# Tuning a nanobody against precorrin-2 dehydrogenase

The surface this nanobody covers on precorrin-2 dehydrogenase from *Motiliproteus* sp. MSK22-1 centres on a helix, acidic at one end and basic at the other, and a neighbouring loop. Every structure and outcome here is a computer prediction, with no laboratory measurement behind it.

Target, possibly one domain of the enzyme: MIKTAGPLRPSFALKDEIMDTLPILLRSNSTQALLIGSGSEAAATAQVLVQAKVRVTVISYDPSEPLKRLIDQAEVTHLEKDFEDSDLEERDLVVVADLPEEETENIVARVHRRHIPINVIEHPELSSFYFSD

Starting nanobody: QVQLVESGGGSAQPGGSLRLSCAVSGSNFDLVSVGWFRQAPGKQRELVARIYVVSDRTNYADSVKGRFTISRDNGWNTVYLQSNSLKPEDSAVYYCNVRAVDEDTNKLPKYWGQGTQVTVSS

Backbone model:
């Protein structure tokens, strides 16, 4: 099991809820993640994924300074664009962070239609997978 | 397009129960969430309960926790609000609300039902 930072994000709030979940170990070196967002939660998640050796593509117009550092060090692929359905091609996971509610819900529905697991940081109600502690 | 038909409203005694239904139909949409809101005379419309499609998670107003249960059928054709231990304060018009992405435009309009009256006698 790959250990990441513990329950540092509200999307890990499994203690107080009855949820049906299947714990798995995902091989990181063959995993492609799409991260949509620009702020501090996006940066923290990108850092975790990069440290785990997941291949990360970030869609962001105005990345936060920590995210810029990952981009400048070529640790993630950066796309300065709006999200489009074609960005979901070949993705194993999607993560959304730091976006307005309506934009987030729109992305969630389009990702869910394609049966791709999605985590919305701080929004377990919009997430179909959760990071373990 | 999404169409909503609400049913199940009516009168109840204090401590009684009612089951509200919201039939969701139409084509070319992807549901995000379905919720129940209510509005009593002279008050603002307030969220009662919401259920999310991706996670099946539910959210309740504090005033109804433990008394009301939101649920859905397997196909998301009908969403229910089982309203138990009813109080006069629960008297209101109850509205179904759907958030769904229009597959043709990728926009996320809000859809509201016509409302159904719940009246709990004192």
């Amino acid at each position: 099991m790959i250990k990441t930072a513990g329950p540092l994000r509200p999307s890990f709030a499994l203690k107080d809820e009855i949820m049906d979940t299947l714990p798995i170990l995902l091989r990181s070196n063959s995993t492609q993640a799409l991260l949509i967002g620009s702020g501090s939660e996006a940066a923290a998640t990108a850092q975790v994924l990069v440290q785990a050796k997941v291949r990360v593509t970030v869609i962001s117009y105005d990345p936060s300074e920590p995210l810029k550092r990952l981009i400048d060090q070529a640790e993630v692929t950066h796309l300065e664009k709006d999200f489009e359905d074609s960005d979901l091609e070949e993705r194993d996971l999607v993560v959304v962070a730091d976006l307005p509610e309506e934009e987030t819900e729109n992305i969630v529905a389009r990702v869910h239609r394609r049966h791709i697991p999605i985590n919305v940081i701080e929004h377990p109600e919009l997430s179909s997978f959760y990071f373990s502690d | 397009q999404v169409q909503l038909v609400e049913s199940g409203g009516g009168s109840a005694q204090p401590g009684g129960s009612l089951r509200l239904s919201c039939a969701v139909s139409g084509s070319n949409f992807d549901l995000v969430s379905v919720g129940w809101f209510r509005q009593a005379p002279g008050k603002q419309r307030e969220l009662v309960a919401r259920i999310y499609v991706v996670s099946d998670r539910t959210n309740y107003a504090d005033s109804v926790k433990g008394r009301f249960t939101i649920s859905r059928d397997n196909g998301w054709n009908t969403v229910y609000l089982q309203s138990n231990s009813l109080k006069p304060e629960d008297s209101a018009v109850y509205y179904c609300n759907v958030r769904a992405v229009d597959e043709d435009t990728n926009k996320l309009p809000k859809y509201w039902g016509q409302g159904t009256q719940v009246t709990v006698s004192s």

Numbering is sequential along each chain, rather than by an antibody scheme. The binder's CDR1 and CDR3 loops meet the helix, while CDR2 lies mainly against the target's loop. Each mutant carries substitutions in the binder and is compared with the template, the best design so far.

## Val32→Leu + Val54→Asn

Predicted binding verdict for Val32→Leu + Val54→Asn: much worse. In the template, Val32 rests against target Glu105, and Val54 nestles among target Val108, His112, Leu126, Ser127 and Ser128. The mutant has no reliable pose. Polar asparagine may suit that partly hydrophobic hollow poorly, though the larger leucine could also contribute.

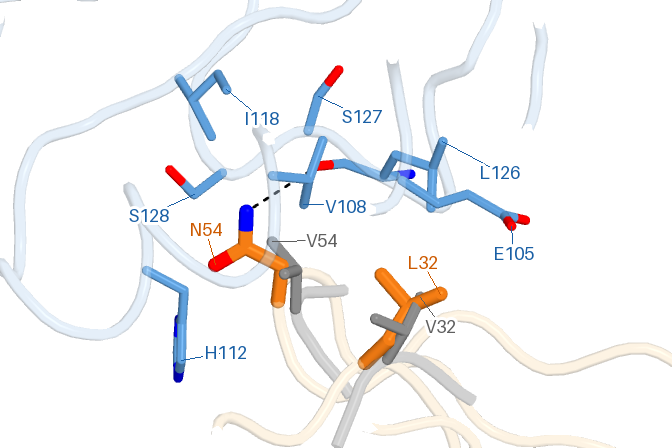
Val32→Leu + Val54→Asn near target Glu105, Val108, His112 and Leu126, with old side chains gray, new ones orange and target residues blue. These views use one predicted model apiece and draw its polar contacts as dashes; only those that persist from model to model count as bonds in the text.

## Val54→Ser + Arg57→Ser

Val54→Ser + Arg57→Ser is predicted to weaken binding greatly. Arg57 had formed a salt bridge with target Glu17 and lain against Met19, Pro124 and Glu125. The mutant cannot be placed with confidence, perhaps because small, polar serines cover too little surface at either site.

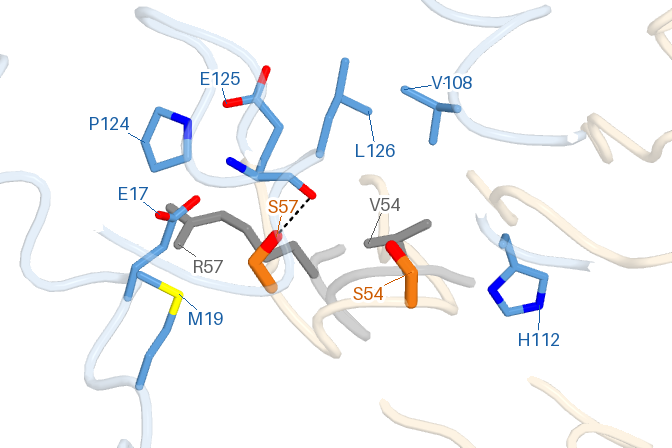
Val54→Ser + Arg57→Ser near target Glu17, Val108, His112 and Glu125.

## Asn106→Val + Leu108→Phe

Applied to this binder, Asn106→Val + Leu108→Phe is predicted to be highly detrimental. Binder Asn106 had a backbone hydrogen bond to the target's own Asn106, and Leu108 leaned on target Glu102 and Glu105. No dependable pose emerges. Branched valine might distort CDR3, or the phenylalanine ring might crowd the helix.

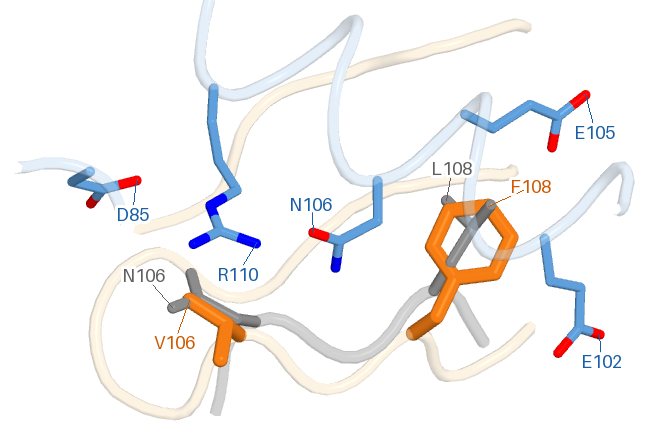
Asn106→Val + Leu108→Phe near target Glu102, Glu105 and Asn106.

## Asp56→Gly + Arg57→Ile

The computed verdict on Asp56→Gly + Arg57→Ile is much improved binding. Ile57 gives up the salt bridge to target Glu17 but still lies against Met19, Pro124 and Glu125. Position 56 has no stable contact before or after. Isoleucine may offer a firmer nonpolar fit, while glycine may ease the CDR2 turn and removes a negative charge. This mutant becomes the template.

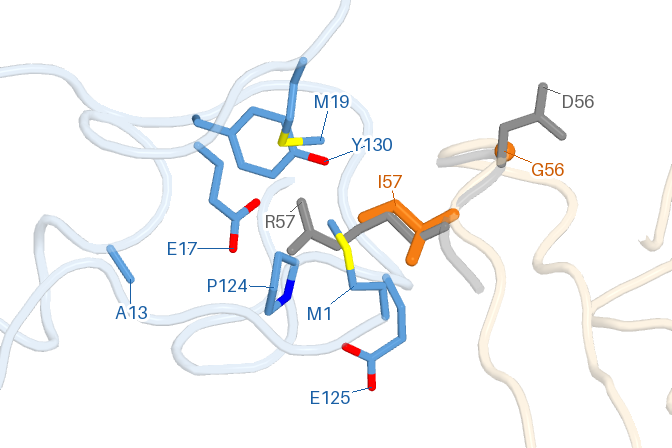
Asp56→Gly + Arg57→Ile near target Glu17, Met19, Pro124 and Glu125.

## Val53→Ser + Arg99→Gln

Val53→Ser + Arg99→Gln sharply weakens modelled binding. Val53 only grazed target His112, whereas Arg99 formed a salt bridge with target Glu105, which neutral glutamine cannot replace. The lost charge is a plausible cause, but the mutant has no trustworthy pose to check.

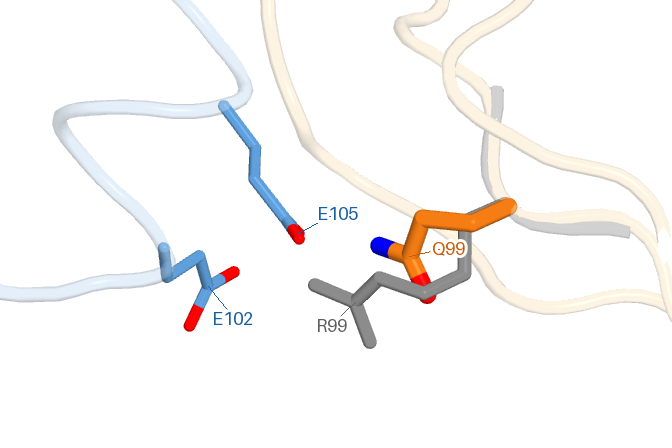
Arg99→Gln, laid onto the template's pose, near target Glu102 and Glu105.

## Thr58→Ile + Leu108→Trp

In this binder, Thr58→Ile + Leu108→Trp is expected to be very harmful to binding. Trp108 hydrogen-bonds to target Glu102 and trades contact with Glu105 for target Asn106. Previously idle position 58 brushes target Glu17, and binder Arg99 gains a salt bridge to Glu102. These gains do not explain the decline, though both aromatic replacements for Leu108 now belong to poor mutants.

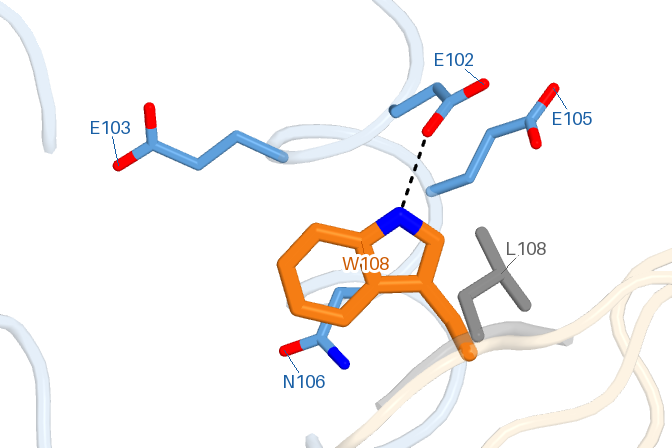
Leu108→Trp near target Glu102, Glu105 and Asn106.

## Thr58→Ala + Arg99→Lys

Predicted binding with Thr58→Ala + Arg99→Lys: improved. Lys99 keeps the salt bridge to target Glu105 and adds one to Glu101, suggesting that its flexible, positive side chain fits well between these acids. Ala58, like the threonine, makes no lasting contact, although an indirect effect is possible. Both substitutions join the template.

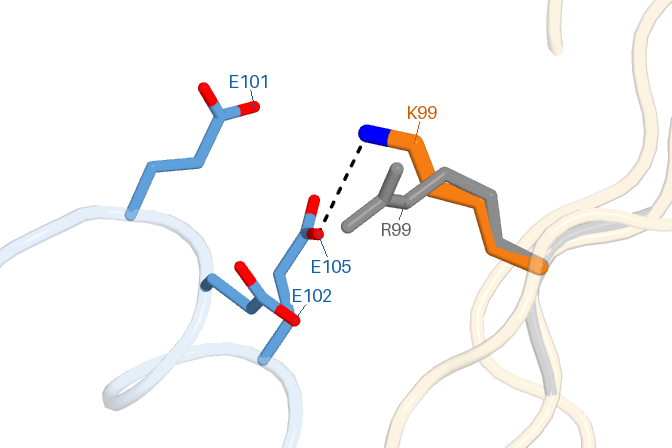
Arg99→Lys near target Glu101, Glu102 and Glu105.

## Leu31→Phe + Lys99→Tyr

Leu31→Phe + Lys99→Tyr is computed to weaken binding severely. Tyr99 rests on target Glu105 but loses the salt bridges to it and Glu101. Phe31 gives up leucine's faint contact with target Ala109. As with glutamine, a neutral residue at 99 accompanies a steep fall, pointing to a need for positive charge.

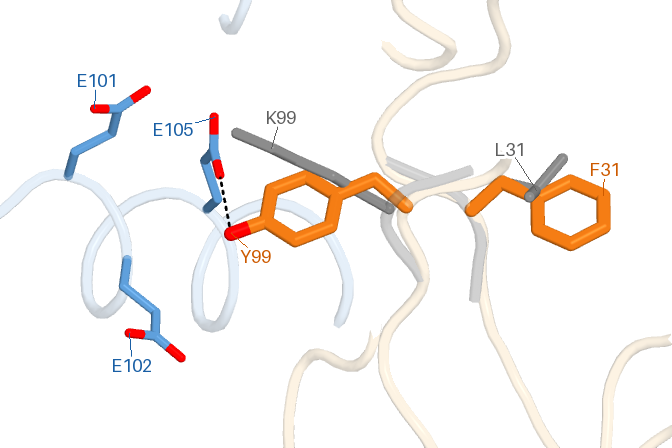
Leu31→Phe + Lys99→Tyr near target Glu101, Glu102 and Glu105.

## Glu103→Gln + Pro109→Gly

Applied to the template, Glu103→Gln + Pro109→Gly is predicted to benefit binding. Gln103 loses the salt bridge to target Arg113 and only skims it, while position 109 stays out of steady contact. Elsewhere, binder Lys110 gains a salt bridge to target Glu102, and Lys99 settles against Glu105. Glycine may free CDR3 to adjust, and shedding a negative charge may help near these acids. The pair is carried forward.

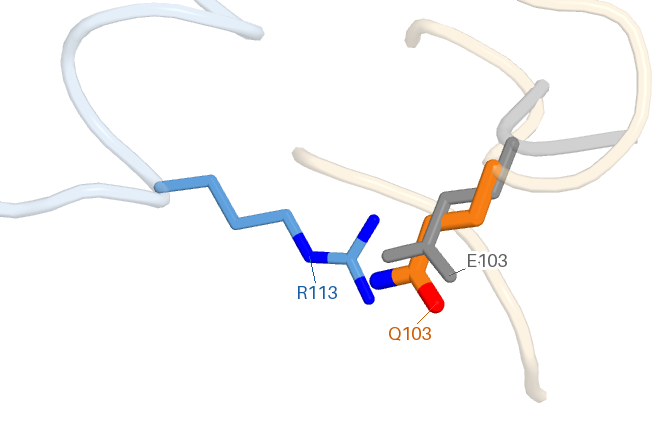
Glu103→Gln near target Arg113.

## Asn106→Glu + Lys107→Arg

The modelled verdict on Asn106→Glu + Lys107→Arg is roughly steady binding. In this template, binder Asn106 hydrogen-bonds to target Asp85 and rests on Arg110. Glu106 keeps the backbone bond to target Asn106 and gains a salt bridge to Arg110, but puts a like charge beside Asp85, so attraction and repulsion may cancel. Arg107, like the lysine, scarcely reaches target Asn106. The template stays.

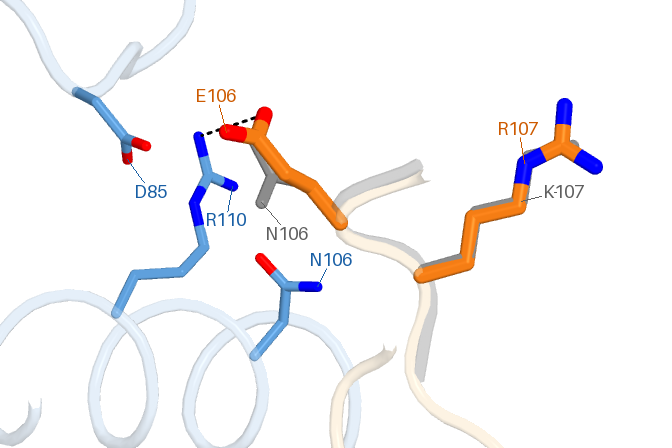
Asn106→Glu + Lys107→Arg near target Asp85, Asn106 and Arg110.

## Asp30→Tyr + Tyr52→Asp

Asp30→Tyr + Tyr52→Asp greatly weakens predicted binding. Tyr30 keeps contact with target Arg113 and adds a hydrogen bond to it. However, Tyr52 had covered target Glu125 and Leu126, and Asp52 reaches only the similarly charged Glu125. Binder Ile57 also loses target Pro124, suggesting that CDR2 sits less snugly.

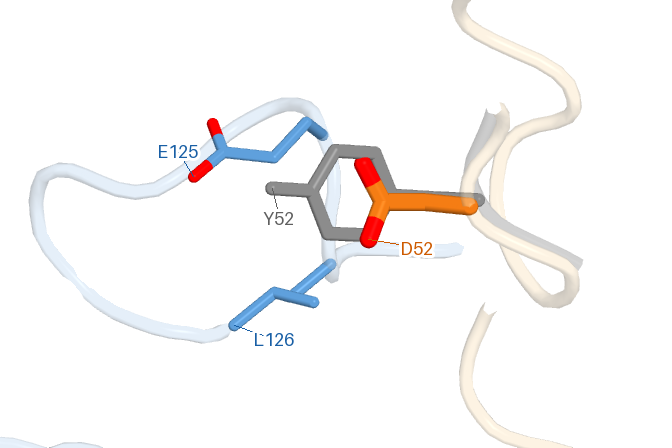
Tyr52→Asp near target Glu125 and Leu126.

## Tyr52→Lys + Val53→Phe

For this binder, Tyr52→Lys + Val53→Phe is expected to be strongly detrimental. Phe53 presses more fully on target His112, but Lys52 retains only Glu125. Binder Val54 loses target Leu126 and Ser127, and Ile57 loses Pro124. A charge complementary to Glu125 does not appear to make up for the disturbed packing.

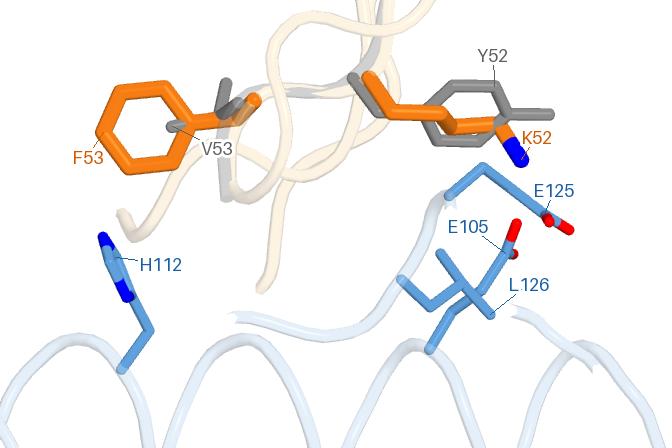
Tyr52→Lys + Val53→Phe near target His112, Glu125 and Leu126.

## Asp30→Ser + Tyr52→Gly

Computed binding with Asp30→Ser + Tyr52→Gly: far worse. Ser30 only brushes target Ala109 and Arg113, and Gly52 has no side chain to cover Glu125 and Leu126. Binder Gln103 gains a hydrogen bond to target Arg113, but Ile57 loses target Pro124 and Leu108 loses target Glu105. The missing ring again seems the likelier cause.

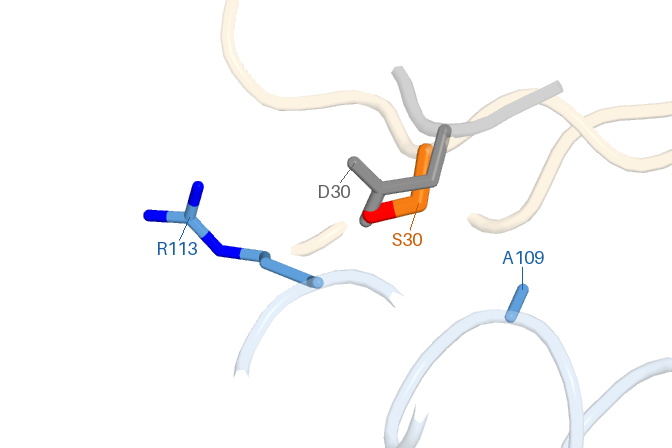
Asp30→Ser near target Ala109 and Arg113.

## Tyr52→Lys + Asn106→Leu

Tyr52→Lys + Asn106→Leu is predicted to weaken binding substantially. Leu106 keeps its backbone bond to target Asn106 and its contact with Arg110, but cannot hydrogen-bond to Asp85. Lys52 reaches both target Glu125 and Leu126 this time. Even so, binder Val54 loses target Ser127, Leu108 loses target Glu105, and Ile57 trades target Pro124 for Met19. Tyrosine's rigid ring may help position its neighbours in a way lysine cannot.

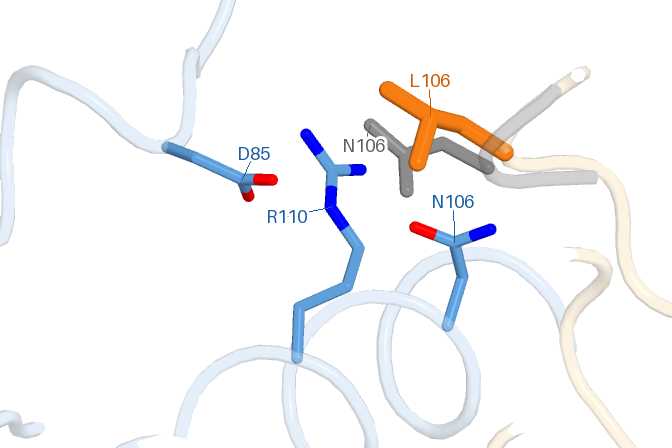
Asn106→Leu near target Asp85, Asn106 and Arg110.

## Asp30→Leu + Val53→His

Applied to this binder, Asp30→Leu + Val53→His is predicted to be about neutral. Leu30 extends its contact from target Arg113 to Ala109 and Arg110, while His53, like valine, just grazes target His112. Binder Val54 loses target Ser127, and Lys99 and Leu108 no longer nestle against target Glu105, possibly offsetting the gain. The template is retained.

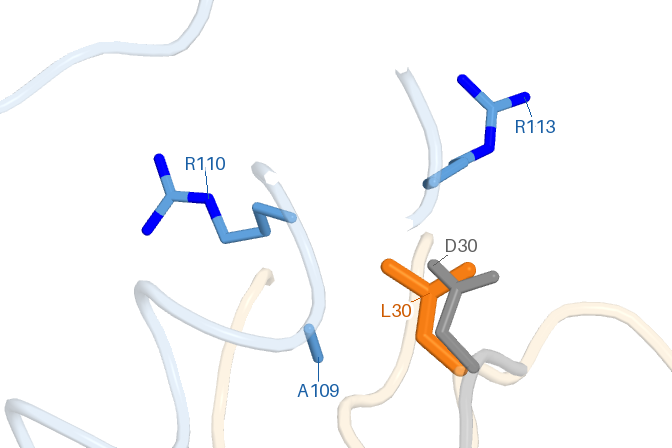
Asp30→Leu near target Ala109, Arg110 and Arg113.

## The resulting design

The best design carries Asp56→Gly + Arg57→Ile + Thr58→Ala + Arg99→Lys + Glu103→Gln + Pro109→Gly. It is predicted to bind far better than the starting nanobody, with a confidently modelled interface.

Final nanobody: QVQLVESGGGSAQPGGSLRLSCAVSGSNFDLVSVGWFRQAPGKQRELVARIYVVSGIANYADSVKGRFTISRDNGWNTVYLQSNSLKPEDSAVYYCNVKAVDQDTNKLGKYWGQGTQVTVSS

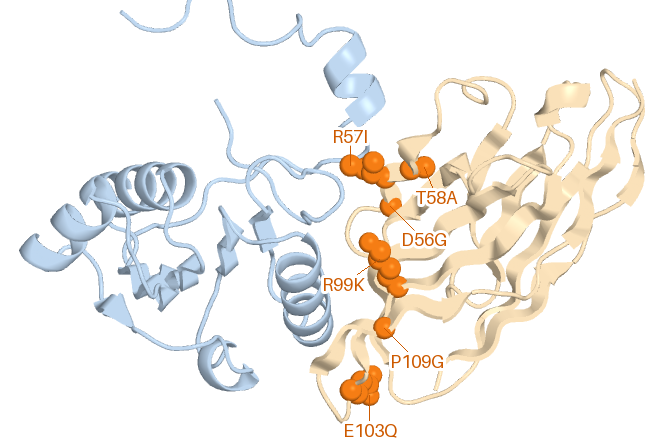
The final complex, with the target pale blue, the binder pale orange and side chains that differ from the start as orange spheres.

## What this target wants

Substitutions were tested in pairs, so preferences at single positions remain inferences.

In CDR2, the predictions favor compact hydrophobic and aromatic packing: Tyr52 over target Glu125 and Leu126, Val54 in the hollow by target Val108 and His112, and Ile57 against target Pro124 and Glu125. Binder Ser55, never varied, hydrogen-bonds to the backbone of target Glu125.

Along the helix, they favor positive charge facing target Glu101, Glu102 and Glu105, supplied by binder Lys99 and Lys110, with modest aliphatic side chains at binder Val32 and Leu108. Binder position 106 seems to prefer a polar residue that can engage target Asp85 or Arg110. Salt bridges to target Glu17 and Arg113 appear dispensable, and binder positions 30 and 53 tolerate some change.

The predictions argue against replacing Tyr52, placing small polar residues at 54, removing the charge at 99, or putting an aromatic ring at 108. New contacts are no guarantee of better predicted binding, especially when the established packing loosens.